The target is large ribosomal subunit protein uL23 from Anaeromyxobacter dehalogenans.

Target sequence: MNLAVQDVVKRPLITEKAERAREASRQYAFEVHRDATKIQVKQAVEKLFNVHVLDVRTAIARGKNKRVGRNVGRRPNWKKAYVTLKEGDTIALFEGT

Starting antibody Fv, with heavy (HC) and light (LC) chains each numbered sequentially: VH: QVQLQESGPGLVKPSETLSLTCTVSGFSVSGSDWHWVRQAPGKGLEWLGVIDNGGNTEYNTPFTSRLTISVDTSKNQFSLKLSSVTAADTAVYYCAREDTYVIRHWGQGTLVTVSS VL: EIVLTQSPDFQSVTPKEKVTITCRASQSAYLFLHWYQQKPDQSPKLLIKHAEYLLSGIPSRFSGSGSGTDFTLTINSLEAEDAATYYCQQNFLFPWTFGQGTKLEIK

Backbone model:
Amino acid sequence: MNLAVQDVVKRPLITEKAERAREASRQYAFEVHRDATKIQVKQAVEKLFNVHVLDVRTAIARGKNKRVGRNVGRRPNWKKAYVTLKEGDTIALFEGT
Amino acid sequence: QVQLQESGPGLVKPSETLSLTCTVSGFSVSGSDWHWVRQAPGKGLEWLGVIDNGGNTEYNTPFTSRLTISVDTSKNQFSLKLSSVTAADTAVYYCAREDTYVIRHWGQGTLVTVSS
Amino acid sequence: EIVLTQSPDFQSVTPKEKVTITCRASQSAYLFLHWYQQKPDQSPKLLIKHAEYLLSGIPSRFSGSGSGTDFTLTINSLEAEDAATYYCQQNFLFPWTFGQGTKLEIK
């Protein structure tokens, strides 16, 4: 899918697991467009944050099941990306920290 | 075309719970992230929170103990409950749809007055 | 929390002139800064997303620029219908925040 740079990255994922990965290995987690490729994620992160990306890993997170009356539906799957930055590059993900 | 309509009581007594519903037309409520934003009379916009398509919520810091956002897919609606209200909660409340990661579509807004 | 401070709070402007509104973020929002227009008694309307990306159907006299902490909304040749309050909004980090607003009036 042809995605504009601003349409690839939804938001950073901020969890204790993501924070530890960032501190340990400069690995940043993002929610990204379901159809985004690793190349599109690399390009978008580099442009949006003015950083150099060494590696991108993606995973599809399964949407949660939900109950609607007697029916069971599932929310859409979403994609997360783990992005490793060049040494010396950072993205400030926490206010005042 | 996506249309959002807020509904609920326009007058709420202090200490009670403000409850609003946003009815979504032209789009499935399970297909987007949904926001609530308010605006006190003569004041600026204040983001209240969001519910994503997985049911996860994020609330603005002052509201974390009082605010609940939820979705009812059978009625194609999402809702806001704000407990323990005061006069400071008097505002126009907007429901809004996130499109391509930005709040894009807004309801017309509904005024809720908190008064005895 | 990223605090957005707009300048000016209010401006009375002659038609056809250029108007500049600024938005300063308390820490970098990178390019995750958006601009809304709100006319009296109406819902907000998205004008520009990601600092510079003009939405379809918005007149080309509107433009945006900036990144990081300093952002600008420009109206190149003001029209009477542009009298409104303008808000910047960031969605880089939760909680999402709006600037306090800039009200434009026509002289």

All structures and binding effects here are inferred by computation rather than observed.

## Variant 1: LC Leu93

LC leucine 93 rests against target Leu93 and Phe94. Might mutating it to tyrosine be expected to make binding poorer?

Yes, far poorer binding is expected. The variant has no reliable modelled position, but a larger, hydroxyl-tipped ring may fit this hydrophobic patch badly.

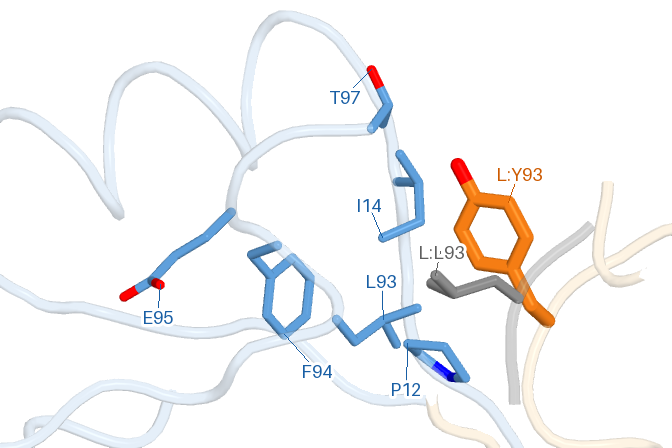
LC leucine 93 to tyrosine, with the old side chain gray, the new one orange, and target residues including Leu93 and Phe94 blue. Dashes in these pictures mark polar contacts in a single prediction; only those that persist from model to model count as bonds in the text.

## Variant 2: LC Tyr53 and Phe92

LC Tyr53 touches target Gln6, while LC Phe92 meets target Pro12, Phe49, Ala92 and Leu93. If we mutate tyrosine 53 to tryptophan and phenylalanine 92 to tyrosine, does the binder hold on any differently?

Yes, it is predicted to lose much of its hold. The new contacts are uncertain. Both mutations add bulk, so either could crowd the interface.

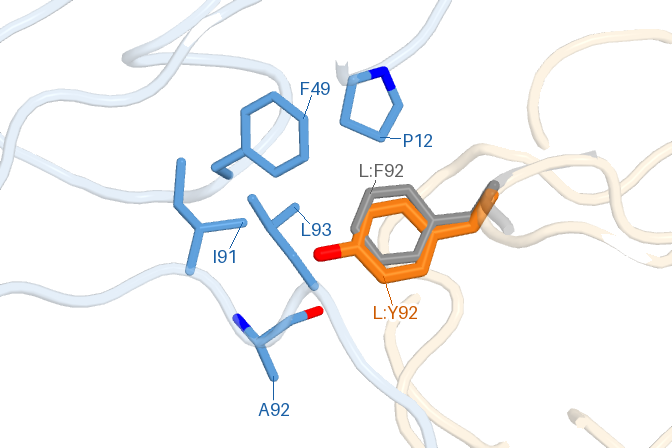
LC phenylalanine 92 to tyrosine, overlaid on the incumbent's pose near target Pro12 and Phe49.

## Variant 3: LC Tyr30 and Phe92

LC Tyr30 lies against target Phe49 and Ile91 and hydrogen-bonds to the target's Ala92 backbone, beside the patch LC Phe92 covers. Would mutating tyrosine 30 to phenylalanine and phenylalanine 92 to leucine make binding weaker or stronger?

Stronger, by prediction, and this becomes the incumbent. LC Phe30 keeps the packing without the hydrogen bond, and LC Leu92 retains target Pro12 and Phe49. Nearby, LC Gln27 gains target Phe94, and LC Leu93 trades target Leu93 for Ile14. The smaller leucine may let the loop settle better, though neither mutation is tested alone.

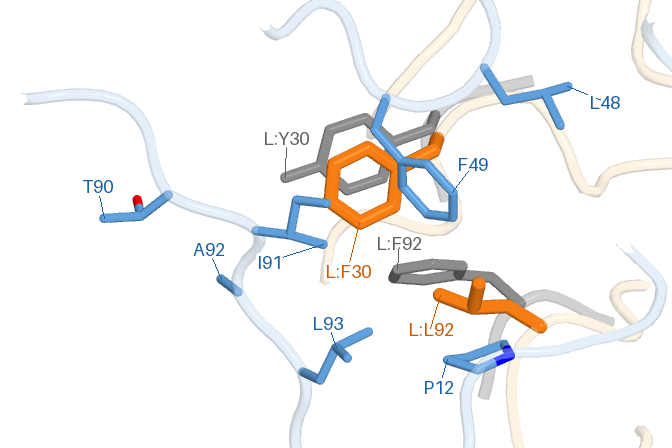
LC tyrosine 30 to phenylalanine and phenylalanine 92 to leucine, with target Pro12, Phe49 and Ile91.

## Variant 4: HC Asp33

HC Asp33 forms a salt bridge with target Lys10. Assuming the aspartate 33 to asparagine variant were built, would it beat the incumbent?

Probably not; its computed binding falls far short. No dependable structure emerges, but asparagine keeps roughly the same shape without the charge, suggesting that the salt bridge matters.

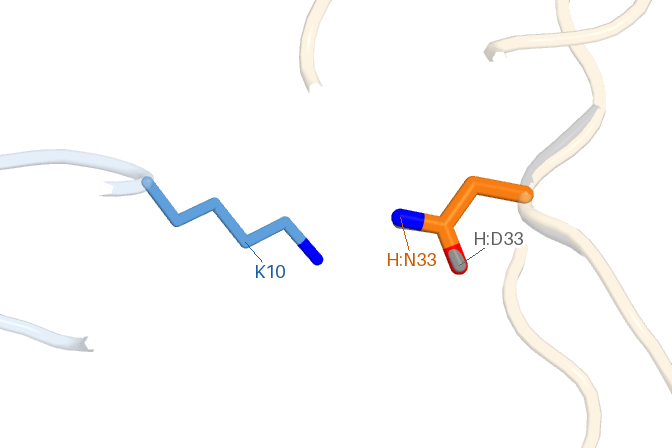
HC aspartate 33 to asparagine, overlaid on the incumbent's pose beside target Lys10.

## Variant 5: HC Asp52 and LC Phe30

HC Asp52 only grazes target Arg75, and LC Phe30 contacts target Phe49 and Ile91. With aspartate 52 to glutamate and phenylalanine 30 to tyrosine, is binding tightened or loosened?

Tightened, by the look of the prediction, and both mutations carry forward. HC Glu52 forms salt bridges with target Lys10 and Arg11. LC Tyr30 recovers its bond to the target's Ala92 backbone, LC Leu93 returns from target Ile14 to Leu93, and LC Gln27 leaves target Phe94. Glutamate's extra reach plausibly helps, as may the restored hydroxyl.

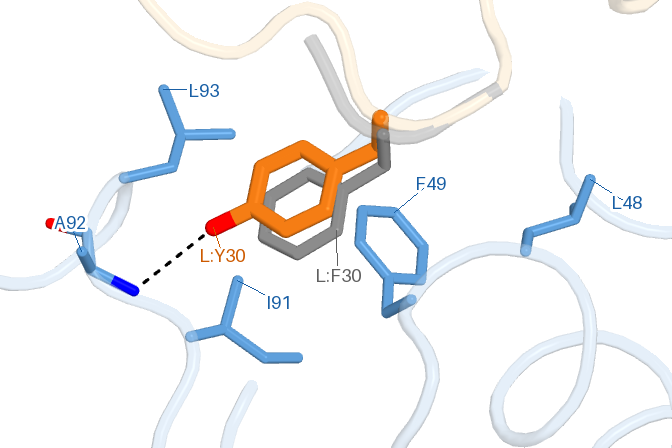
LC phenylalanine 30 to tyrosine, with target Phe49, Ile91 and Ala92.

## Variant 6: HC Glu52 and Asn56

HC Glu52 pairs with target Lys10 and Arg11, while HC Asn56 brushes target Lys66. Can you tell whether binding gets worse or better with glutamate 52 to aspartate and asparagine 56 to serine?

Worse, according to the prediction. HC Asp52 makes no lasting target contact, whereas HC Ser56 still brushes target Lys66. The lost salt bridges are the likelier cause, although serine may contribute.

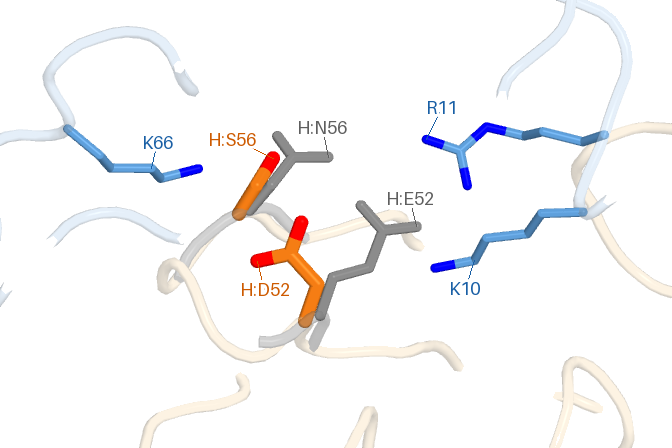
HC glutamate 52 to aspartate and asparagine 56 to serine, with target Lys10, Arg11 and Lys66.

## Variant 7: HC Tyr101

HC Tyr101 sits against target Asp7, Val9, Lys10 and His33, hydrogen-bonding to that histidine's backbone. Might the tyrosine 101 to asparagine variant be expected to bind more poorly?

No; predicted binding is similar, and the incumbent stays. HC Asn101 touches target Lys10 and hydrogen-bonds to the backbone of target Asp7 and Val9, which may compensate for the lost ring.

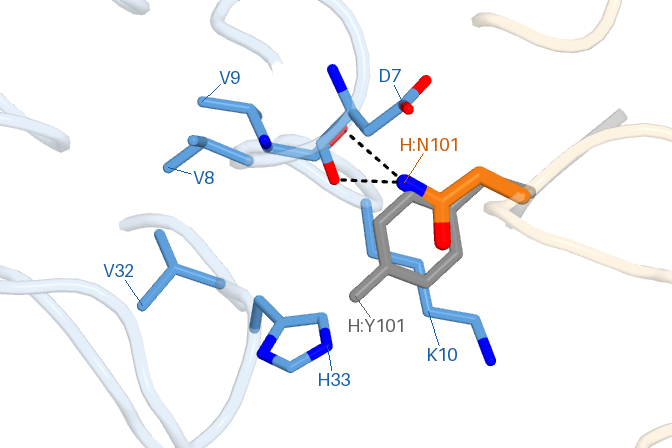
HC tyrosine 101 to asparagine, with target Asp7, Val9, Lys10 and His33.

## Variant 8: LC Tyr30 and Leu31

LC Tyr30 engages target Phe49, Ile91 and Ala92, and LC Leu31 leans on target Lys47 and Leu48. If we mutate tyrosine 30 to alanine and leucine 31 to phenylalanine, does the binder's hold change?

Yes, its modelled hold is much weaker, with no clear placement on the target. Alanine may leave a gap, phenylalanine may crowd the target helix, or both.

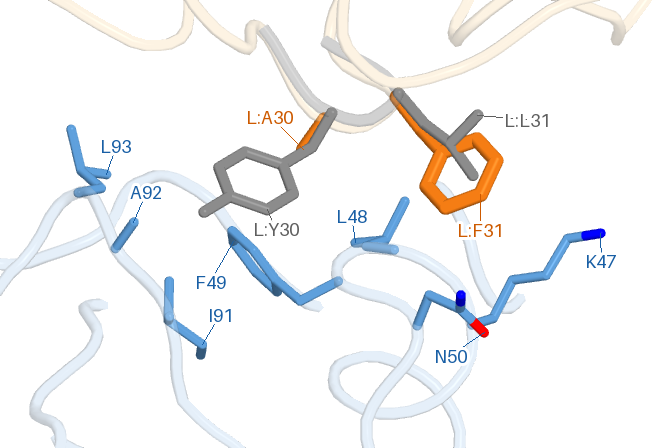
LC tyrosine 30 to alanine and leucine 31 to phenylalanine, overlaid on the incumbent's pose near target Leu48, Phe49 and Ile91.

## Variant 9: LC Tyr53

LC Tyr53 lies against target Gln6. Would the tyrosine 53 to glutamate variant bind more weakly than the incumbent, or more strongly?

Much more weakly, the prediction says. Its contacts are unresolved, but glutamate lacks the ring's broad packing face and may bring an unwelcome charge near target Asp7.

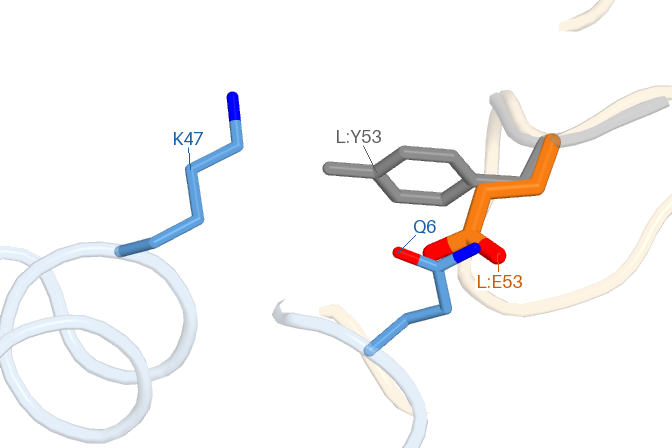
LC tyrosine 53 to glutamate, overlaid on the incumbent's pose near target Gln6 and Lys47.

## Variant 10: HC Tyr101 and LC Leu92

HC Tyr101 contacts target Asp7, Val9, Lys10 and His33, while LC Leu92 now touches target Pro12 and Leu93. If built, would a variant with tyrosine 101 to tryptophan and leucine 92 to methionine beat the incumbent?

Probably not; it is expected to fall far short. Tryptophan may be too bulky or methionine too flexible, but no trustworthy structure settles the matter.

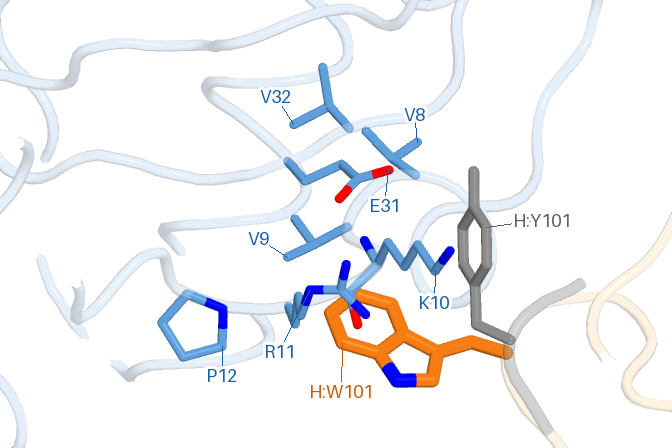
HC tyrosine 101 to tryptophan, overlaid on the incumbent's pose near target Val9 and Lys10.

## Variant 11: HC Asn56 and LC Tyr53

HC Asn56 skims target Lys66, and LC Tyr53 covers target Gln6. With asparagine 56 to aspartate and tyrosine 53 to isoleucine, is binding tightened or loosened?

Greatly loosened, as modelled, and the new contacts are uncertain. Losing the tyrosine ring is a plausible cause, as in variant 9, though aspartate's part is unknown.

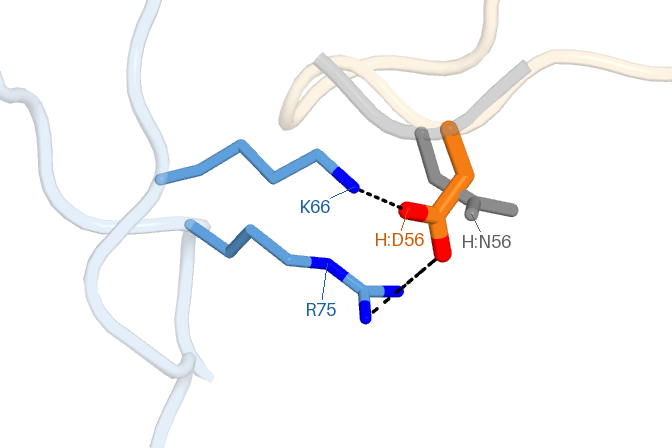
HC asparagine 56 to aspartate, with target Lys66 and Arg75.

## Variant 12: HC Gly55 and Tyr101

HC Gly55 scarcely reaches target Lys66, while HC Tyr101 meets target Asp7, Val9, Lys10 and His33. Does binding get worse or better with glycine 55 to tyrosine and tyrosine 101 to leucine?

Far worse, by prediction, with no convincing bound arrangement. Replacing glycine may strain its loop, and leucine's side chain cannot hydrogen-bond as tyrosine and asparagine can.

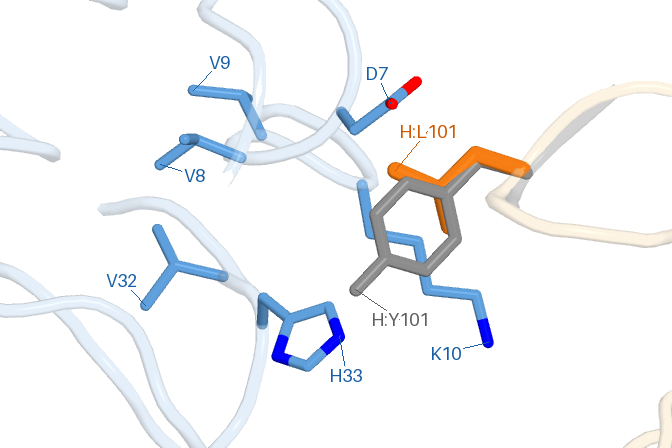
HC tyrosine 101 to leucine, overlaid on the incumbent's pose near target Val9, Lys10 and His33.

## Variant 13: HC Gly55 and Tyr101 again

Starting from those same contacts, might HC glycine 55 to glutamate with tyrosine 101 to isoleucine be expected to bind more poorly?

Yes, much poorer binding is expected. Glutamate could in principle attract target Lys66, but no reliable structure shows this. Losing either glycine's flexibility or tyrosine's polar ring could be responsible.

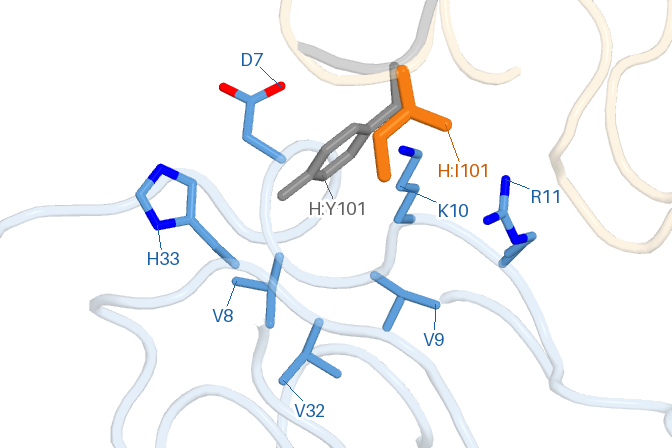
HC tyrosine 101 to isoleucine, overlaid on the incumbent's pose near target Asp7, Lys10 and His33.

## Variant 14: HC Thr100

HC Thr100 rests on target Asp7. If we mutate threonine 100 to leucine, does the binder hold on any differently?

Yes, it is predicted to hold on better and becomes the incumbent. HC Leu100 still touches target Asp7, and HC framework residue Thr73 gains a hydrogen bond to target Asn71. Fuller packing or a small shift of the binder may help, but the contacts do not clearly explain the gain.

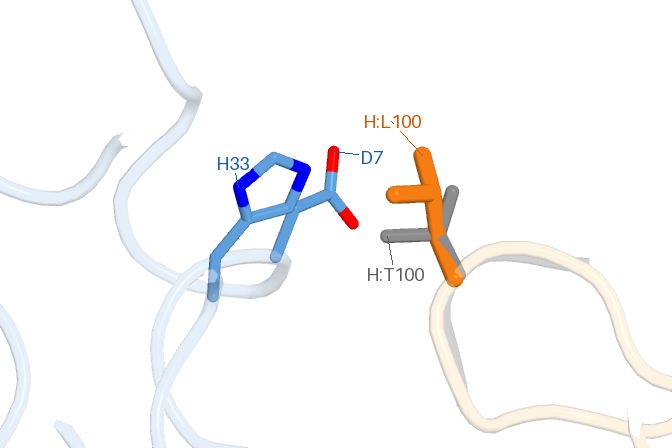
HC threonine 100 to leucine, with target Asp7 and His33.

## Variant 15: HC Tyr101

HC Tyr101 now contacts target Val9, Lys10 and His33. Would tyrosine 101 to leucine alone make binding weaker or stronger?

Far weaker, as computed, with no settled placement. Since asparagine is tolerated earlier, this site may want a polar group near the target backbone, although the incumbent's tyrosine shows no hydrogen bond there.

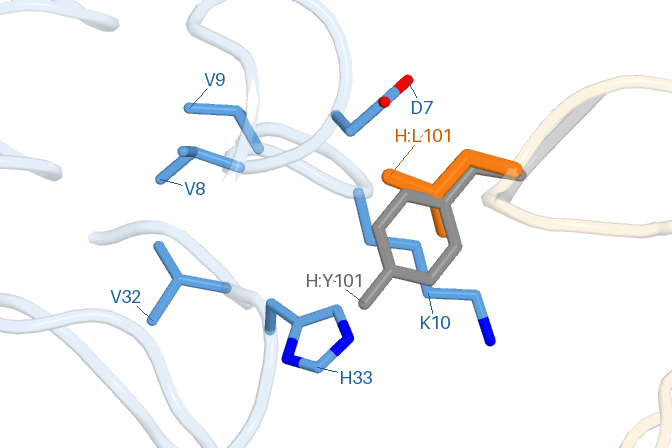
HC tyrosine 101 to leucine, overlaid on the incumbent's pose beside target Val9, Lys10 and His33.

## Variant 16: HC Glu98 and Tyr101

HC Glu98, initially salt-bridged to target Lys10, now only grazes it, and HC Tyr101 meets target Val9, Lys10 and His33. Would a variant built with glutamate 98 to aspartate and tyrosine 101 to phenylalanine beat the incumbent?

Probably not; predicted binding falls far short, and its contacts are unresolved. The missing hydroxyl would fit a polar preference at HC 101, but the shorter acid could also be responsible.

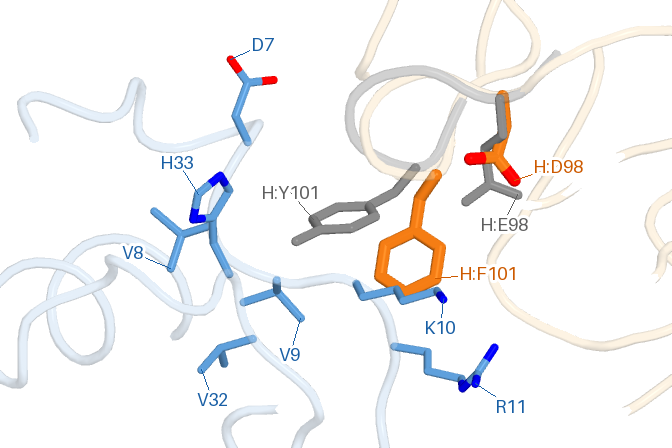
HC glutamate 98 to aspartate and tyrosine 101 to phenylalanine, overlaid on the incumbent's pose near target Lys10 and His33.

## What the predictions favor

The best design is variant 14, predicted to bind far better than the start. It carries HC aspartate 52 to glutamate, HC threonine 100 to leucine and LC phenylalanine 92 to leucine.

Final sequence: VH: QVQLQESGPGLVKPSETLSLTCTVSGFSVSGSDWHWVRQAPGKGLEWLGVIENGGNTEYNTPFTSRLTISVDTSKNQFSLKLSSVTAADTAVYYCAREDLYVIRHWGQGTLVTVSS VL: EIVLTQSPDFQSVTPKEKVTITCRASQSAYLFLHWYQQKPDQSPKLLIKHAEYLLSGIPSRFSGSGSGTDFTLTINSLEAEDAATYYCQQNLLFPWTFGQGTKLEIK

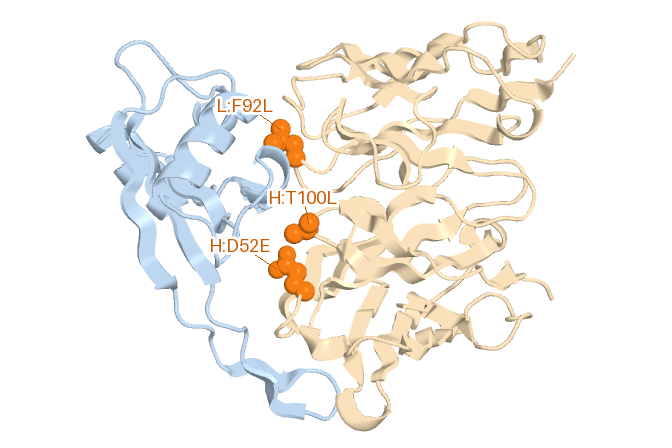
The final complex, with the target pale blue, the binder pale orange, and side chains that differ from the start as orange spheres.

On the HC, the predictions favor acids facing target Lys10 and Arg11: aspartate at 33 and the longer glutamate at 52. They prefer leucine to threonine at HC 100, against target Asp7, and tyrosine or asparagine at HC 101.

On the LC, they favor hydrophobic side chains over target Pro12, Leu48, Phe49, Ile91 and Leu93, supplied by LC Tyr30, Leu31, Phe32, Leu92 and Leu93. LC Tyr53 covers target Gln6, while LC Lys49 and Glu52 form salt bridges with target Asp7 and Lys47, respectively.

Single mutations argue against neutralizing HC Asp33, or placing leucine at HC 101, glutamate at LC 53 or tyrosine at LC 93. Paired mutations suggest, less firmly, avoiding other hydrophobic replacements at HC 101, substitutions of HC Gly55, alanine at LC 30, and added aromatic bulk along the LC interface.